# Side-chain edits in a minibinder against a SAM-dependent methyltransferase

The site on this SAM-dependent methyltransferase from an Acidobacteriota bacterium poses a problem of mixed chemistry. Its aromatic and aliphatic side chains lie beside acids and bases, so a binder must cover greasy surface without burying polar groups unpaired. All structures here are predicted, and each effect on binding is a computational judgment of the modelled interface, not a measurement.

Target sequence: MVTAFDAFYENPNYIQYKRLLFNYLLRKGIIERYLPDCGKPILDIGSGIAPMVPAGPRMFLSDMSVPGMRIMKTEGYLCSVLDIQHLGLRSGSFPTIVCSEVLEHIPQDELAITEMARVLAPGGRLIITVPLHRYYWSKDDDFVGHCRRYEPSELLTKLQGAGLEVRKVKPVGSIVERGLTLGSVLLFLTLNRGGNEWRSRPNKWFGAANRLTARALQIVAHLTPQALSSIGLFDCRKPDKN

Starting binder, 70 residues: MDKKIAKIIMKIIIKLLKKGIGSDSPVIFFLGMELFSIFKNSDDEEDRKDADELFELLKKHGYAYVALFY

Computed backbone of the complex, before any changes:
């Protein structure tokens, strides 16, 4: 249960920090390259207040957080409070599903994968990101409630078992990304002492520095062998009907 | 680290965090998470209870900050 951070999901300064951080921008920037070729409607599962898809008609967000979905509705998204293990959505209703940094939190991740495969239209596309490799495990993973970091073959087997074809596995993270995240967590805990969090919006250079960092990390990820990638993108397709 | 010493340190950190002492310390945060890791699967039920309590105290004071990055 993580109700403490839900208290900040409607705080505009917290939202701004979240959306300007290099770790969010890195994933969003890579996922965005796939979206122009994706059919609509698009479902972004586990979006919280940091969606991977732009606002617009036929852009759907789902998350367990009521306050998160409330604020996202004001930003022009179609929102539902849903549990990924039982989406309650009609089979084959979404040509595109994005699921970024969700499955590592789900104890019964195969149930979630099966539900996404069911909701996905025939010929549809599923884009997933997850943290990779057990050797990157650190106390931050425990703290945020990760059940696992995936070995790539492990997730491939689970996706194929749900009837999905994996078209591409792409590195998103790297040892550099992993180190920057851990260092930034430490820095942020240090700087936000005394309960003054979220009183101020980020300064004007915060966004620029994080954008530059994310651009640099994309380059590093592109050069990173899969064995060393800290975050992976799995580009999946549901086979067409006969 | 000696498990007897680690157990004593864990109990001290729990007492400090309950009083709000060290709740904004990165050193206390990482040491607390190390102690949680040591005792979360201990054979001793008291150790597991202490580890769970430590974890909840650490979350109370730092979760929103850490969650920004995930």

Each candidate edits the binder and is compared with the best design so far, initially the starting one.

## Serine in place of Pro26, histidine in place of Phe29, phenylalanine in place of Leu68

In the binder's second helix, Pro26 touches target Leu186 and Thr190, and Phe29 touches target Phe143 and Leu189. Leu68, in the third helix, nestles among target Tyr14, Tyr17, Lys18, Leu21, Phe188 and Trp198. The variant is thought to leave this binder less able to bind the target. No reliable complex emerges. Added polarity or crowding at position 68 could be responsible, but the edits cannot be separated.

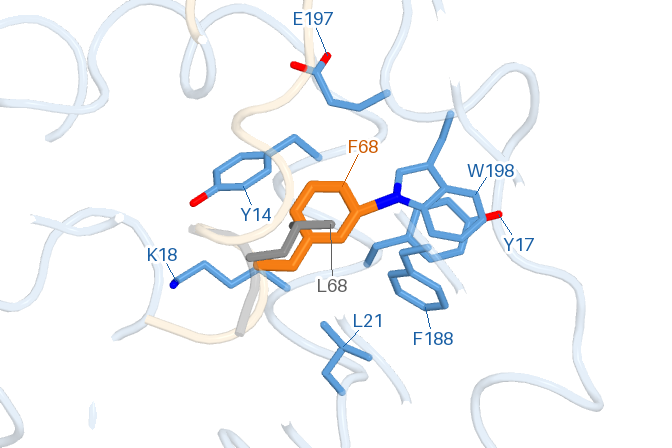
Phenylalanine in place of Leu68 near target Tyr14, Tyr17, Phe188 and Trp198, with the old side chain gray, the new one orange and target residues blue. In every panel, a dashed line is a polar contact in that particular model; the text follows the consensus of the predictions, so the two can differ.

## Proline in place of Ala67

Ala67, late in the third helix, hydrogen-bonds through its backbone to target Lys18. Proline is predicted to be neutral for binding, or nearly so, and is not kept. The bond persists and the ring reaches target Phe5, while binder Tyr63 loses target Phe143 and Val144. Gains and losses may cancel.

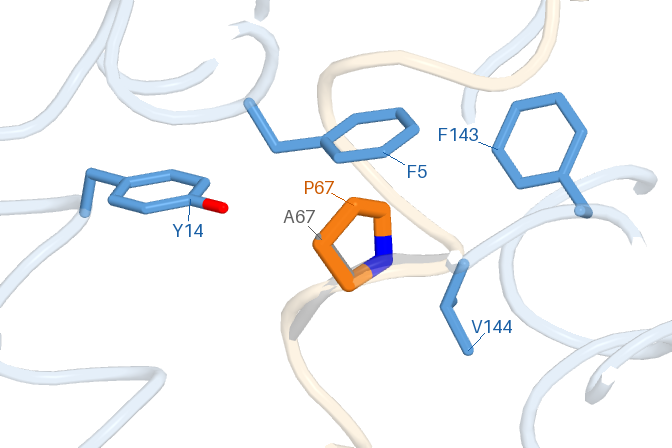
Proline in place of Ala67, with target Phe5, Tyr14, Phe143 and Val144.

## Aspartate in place of Tyr65, isoleucine in place of Tyr70

Tyr65, in the third helix, lies against target Asn192 and Trp198 and hydrogen-bonds to Glu197. The terminal Tyr70 bonds to target Asp140 and touches Val144, His146 and Thr181. According to the structural model, the pair decreases binding to the target. The binder's placement becomes uncertain. Both phenol groups are gone, and the aspartate may repel target Glu197.

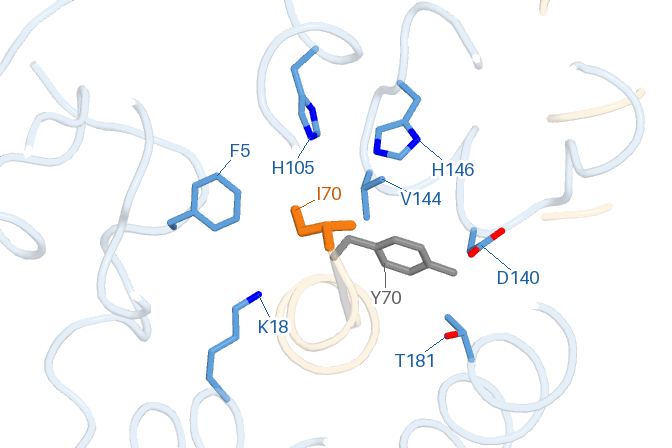
Isoleucine in place of Tyr70, with target Asp140, Val144, His146 and Thr181.

## Lysine in place of Ser37 and Leu58, serine in place of Ala64

Ser37, in the second helix, grazes target Lys139 and Asp142. In the third, Leu58 brushes target Phe143, while Ala64 touches target Phe8 and bonds through its backbone to Tyr14. This variant is expected to be less able to bind the target. No dependable arrangement is found. Charge near target Lys139 or polarity beside the aromatic rings might be the cause.

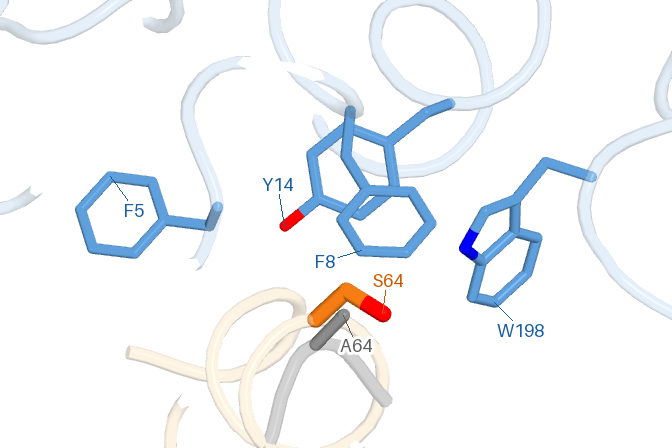
Serine in place of Ala64, with target Phe5, Phe8, Tyr14 and Trp198.

## Proline in place of Phe30

Phe30, in the second helix, rests on target Leu186. Proline is predicted to be unfavorable for binding. The model cannot place the binder with confidence, plausibly because proline removes the aromatic ring and a backbone hydrogen-bond donor that the helix needs.

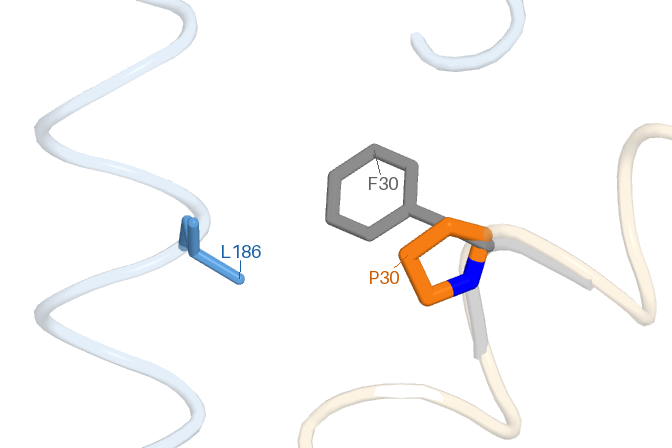
Proline in place of Phe30, overlaid on the earlier design's pose beside target Leu186.

## Aspartate in place of Met33, glutamine in place of Ser37, isoleucine in place of Tyr63

In the second helix, Met33 spans target Lys139, Asp142 and Phe143, and Ser37 skims the first two. Tyr63, in the third, meets target Val2, Phe5, Phe143 and Val144. In the model, these edits decrease binding to the target. The complex is poorly defined. An acid beside target Asp142 and the loss of a broad ring are both possible causes.

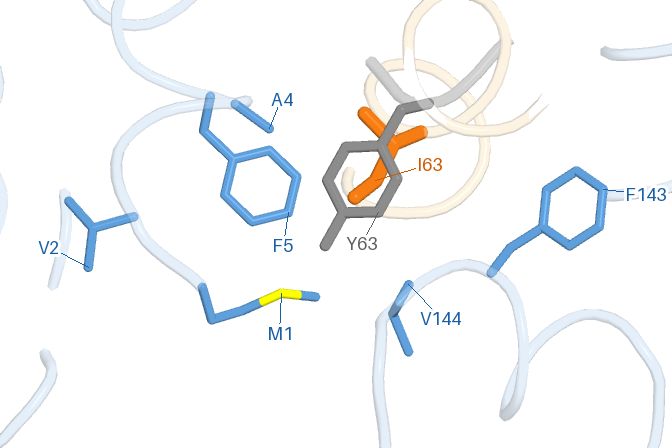
Isoleucine in place of Tyr63, with target Val2, Phe5, Phe143 and Val144.

## Phenylalanine in place of Tyr65

Tyr65 sets its ring against target Asn192 and Trp198 and hydrogen-bonds to Glu197. The phenylalanine variant is thought to be less able to bind the target. It yields no trustworthy pose. Only the hydroxyl is removed, which suggests that its hydrogen bond helps to locate this part of the binder.

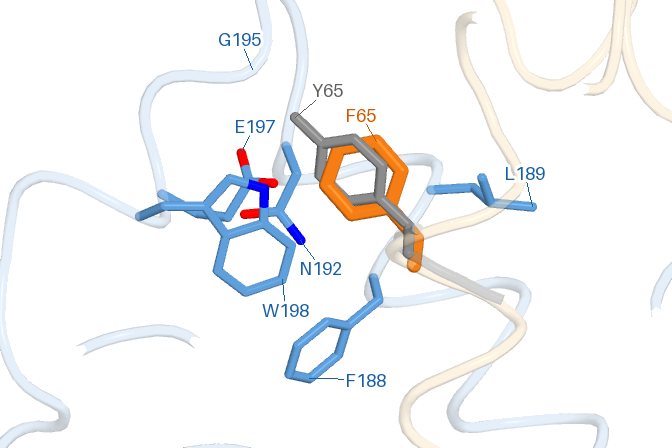
Phenylalanine in place of Tyr65, with target Phe188, Asn192, Glu197 and Trp198.

## Leucine in place of Val66, glutamate in place of Ala67, tyrosine in place of Phe69

At the end of the third helix, Val66 contacts target Phe143, Val185 and Leu189, and the Ala67 backbone bonds to target Lys18. Phe69 sits among target Leu21, Asn23, Ser184, Val185 and Phe188. The combination is computed to be unfavorable for binding. No clear docking results. Every edit adds bulk, which this closely surrounded segment may not accommodate.

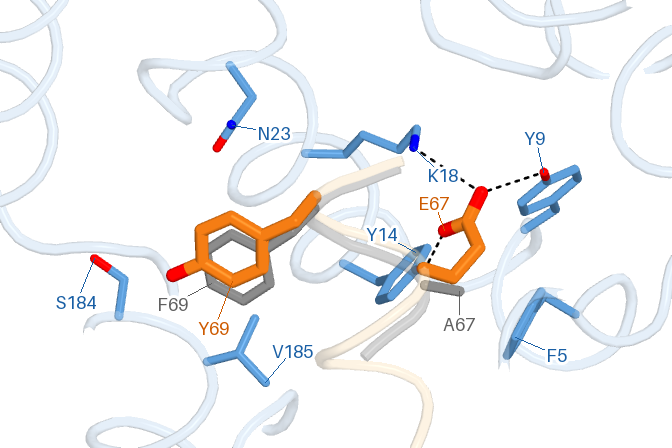
Tyrosine in place of Phe69 and glutamate in place of Ala67, with target Lys18, Asn23, Ser184 and Val185.

## Arginine in place of Pro26

Pro26, early in the second helix, touches target Leu186 and Thr190. According to the structural model, arginine decreases binding to the target. The binder's position is unresolved, and a long, charged side chain probably suits this largely nonpolar patch poorly.

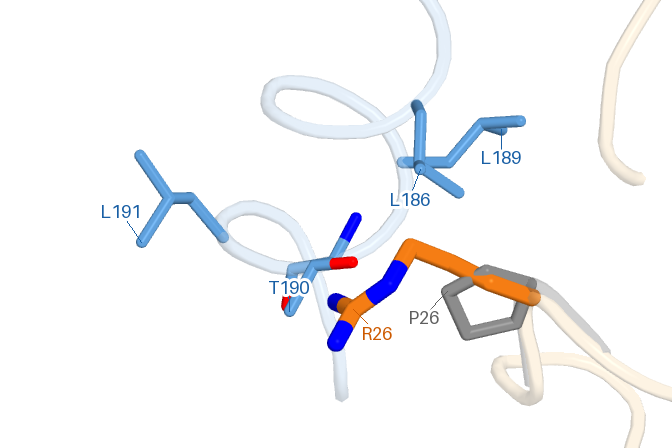
Arginine in place of Pro26, overlaid on the earlier design's pose near target Leu186, Leu189 and Thr190.

## Tyrosine in place of Phe29

Phe29 lies against target Phe143 and Leu189. The tyrosine variant is thought to leave this binder better able to bind the target, and it becomes the best design so far. The ring keeps both partners and gains a hydrogen bond to target Asp140, the likely source of the benefit. Elsewhere, binder Tyr65 gains target Phe188, while binder Phe30 loses target Leu186.

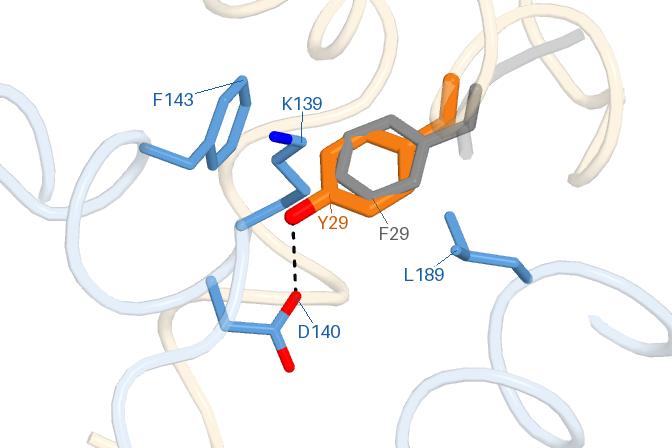
Tyrosine in place of Phe29, with target Asp140, Phe143 and Leu189.

## Glutamate in place of Asp24, alanine in place of Pro26

In the design carrying Tyr29, the loop residue Asp24 touches target Arg193, and Pro26 meets target Leu189 and Thr190. The pair is predicted to be favorable for binding and is carried forward. Glu24 touches target Asn192 and hydrogen-bonds to the Gly195 backbone, Ala26 retains target Leu189, and binder Phe30 regains target Leu186. The longer acid may reach the target loop more easily, or alanine may let the helix settle.

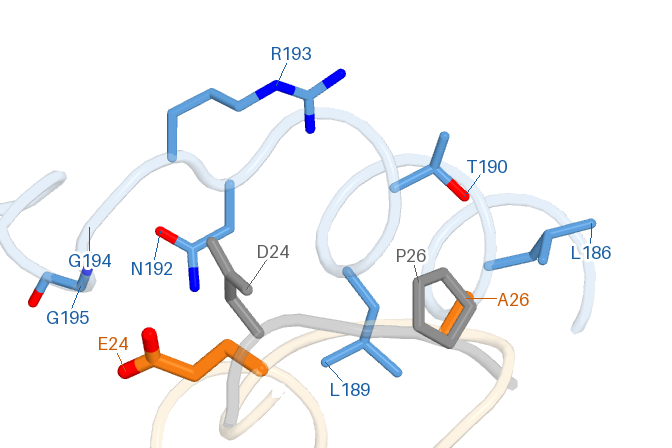
Glutamate in place of Asp24 and alanine in place of Pro26, with target Leu189, Asn192, Arg193 and Gly195.

## Arginine in place of Glu34

Glu34, in the second helix, forms a salt bridge with target Lys139. In the model, arginine sharply decreases binding to the target. No credible complex remains, probably because reversing the charge turns attraction into repulsion.

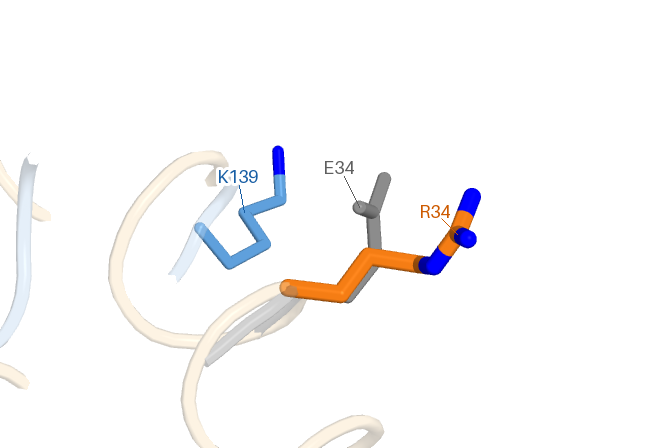
Arginine in place of Glu34, overlaid on the earlier design's pose beside target Lys139.

## Methionine in place of Tyr29

Tyr29 hydrogen-bonds to target Asp140 and contacts Phe143 and Leu189. The methionine variant is thought to be far less able to bind the target. Its placement is unreliable. Methionine is hydrophobic but lacks both hydroxyl and ring, and since phenylalanine supports a modelled complex here, the ring probably matters too.

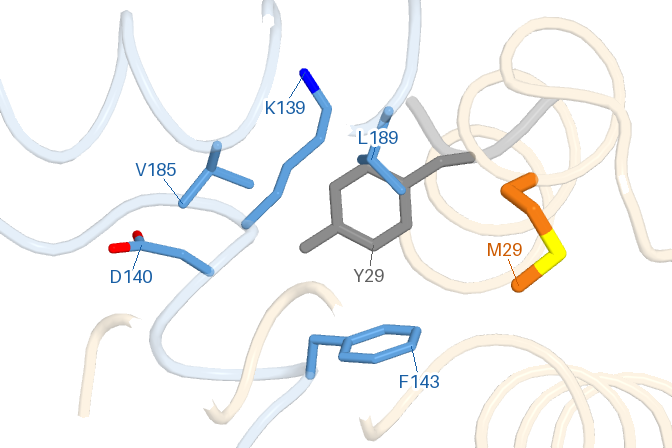
Methionine in place of Tyr29, with target Asp140, Phe143 and Leu189.

## Phenylalanine in place of Gly62

Gly62, in the third helix, makes only glancing contact with target Phe143. Phenylalanine is predicted to be strongly favorable for binding and is kept. Its ring meets target Phe143 and Leu189, and binder Phe30 and Val66 also come into contact with target Leu189. It appears to fill a hydrophobic gap, and replacing glycine may also steady the helix.

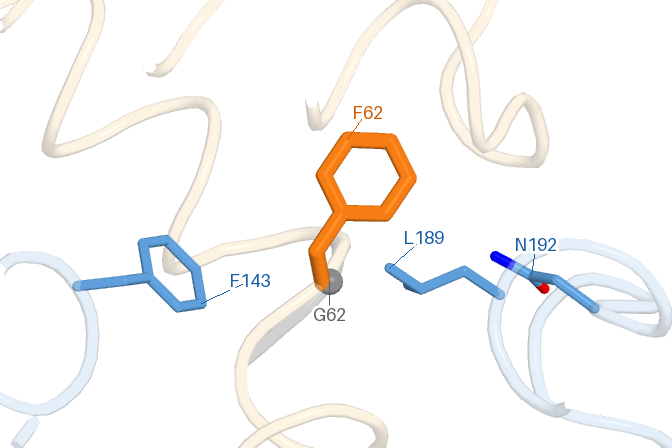
Phenylalanine in place of Gly62, with target Phe143, Leu189 and Asn192.

## Leucine in place of Tyr63, serine in place of Ala67

Tyr63 now contacts target Phe5, Phe143 and Val144, and the Ala67 backbone bonds to target Lys18. According to the structural model, the pair decreases binding to the target. Yet Leu63 keeps those partners and adds target Ala4 and Phe8, while Ser67 adds a hydrogen bond to target Tyr14. Some contacts lapse elsewhere, including binder Glu24 with target Asn192, but the contacts do not clearly explain the result.

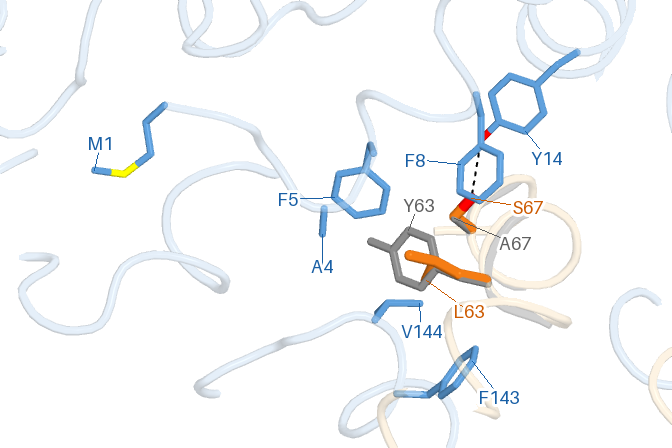
Leucine in place of Tyr63 and serine in place of Ala67, with target Phe5, Phe8, Tyr14 and Phe143.

## Tyrosine in place of Phe30 and His61, proline in place of Ala64

Phe30 touches target Leu186 and Leu189, while His61, in the third helix, has no consistent partner. Ala64 meets target Phe8 and Tyr14, bonding to the latter through its backbone. This variant is expected to be better able to bind the target, and all three edits are kept. Tyr30 retains both leucines and adds a hydrogen bond to the target Leu186 backbone. Tyr61 only skims target Asn192, and Pro64 preserves alanine's contacts. The new bond or a stiffer backbone may help, although no edit is tested alone.

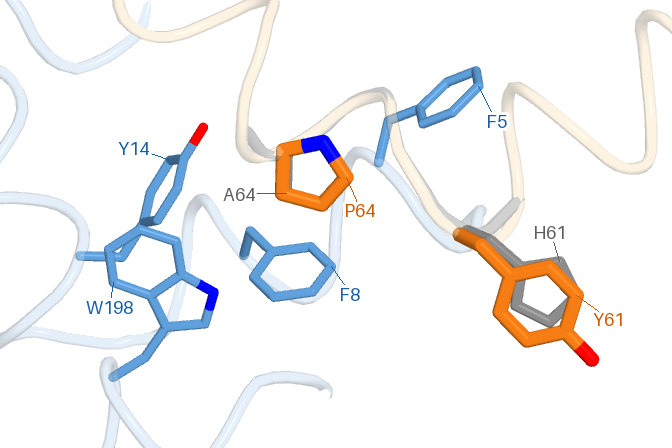
Proline in place of Ala64 and tyrosine in place of His61, with target Phe5, Phe8, Tyr14 and Trp198.

## Tyrosine in place of Phe62

Phe62 lies against target Phe143 and Leu189. Tyrosine is computed to be roughly neutral for binding, so phenylalanine stays. The ring keeps the same partners and the hydroxyl finds none on the target, suggesting that the ring does the work.

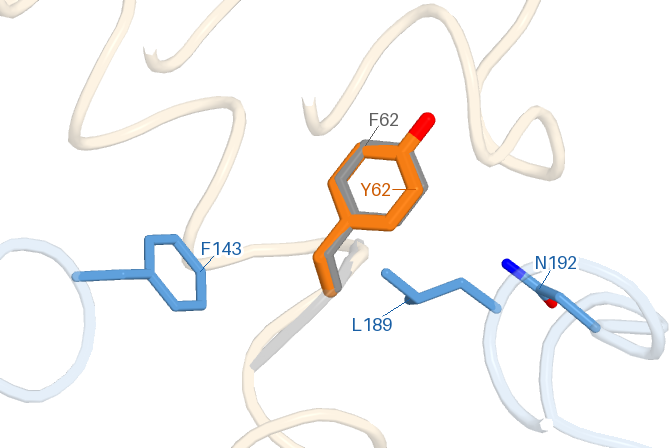
Tyrosine in place of Phe62, with target Phe143, Leu189 and Asn192.

## The final design

The best design overall carries Glu24, Ala26, Tyr29, Tyr30, Tyr61, Phe62 and Pro64. It is predicted to bind far better than the starting design, with a confidently modelled interface.

Final sequence: MDKKIAKIIMKIIIKLLKKGIGSESAVIYYLGMELFSIFKNSDDEEDRKDADELFELLKKYFYPYVALFY

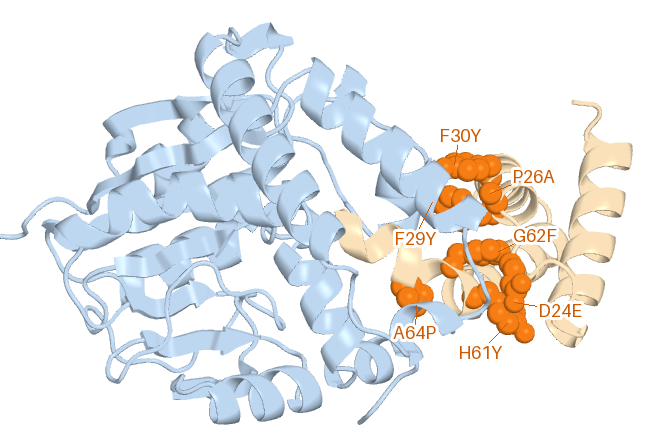
The final complex, with the target pale blue, the binder pale orange and side chains that differ from the start as orange spheres.

## What the target wants from a binder

The predictions favor aromatic rings at binder positions 29 and 62, covering target Phe143 and Leu189. They favor hydroxyls that have a partner: binder Tyr29 with target Asp140, and binder Tyr65 with target Glu197. At position 62, phenylalanine suffices. Binder position 34 is best kept acidic, opposite target Lys139.

Binder Met33, Tyr63, Val66, Leu68, Phe69 and Tyr70 supply much of the remaining modelled interface. They are edited only in combinations, so the case for keeping each is indirect. The same caution applies to Glu24, Ala26, Tyr30, Tyr61 and Pro64, which are favored only in groups.

The predictions disfavor arginine at binder position 26 or 34, proline at 30, methionine at 29 and removal of the hydroxyl at 65. Proline is tolerated at 64 and 67, so its cost appears to depend on where it sits.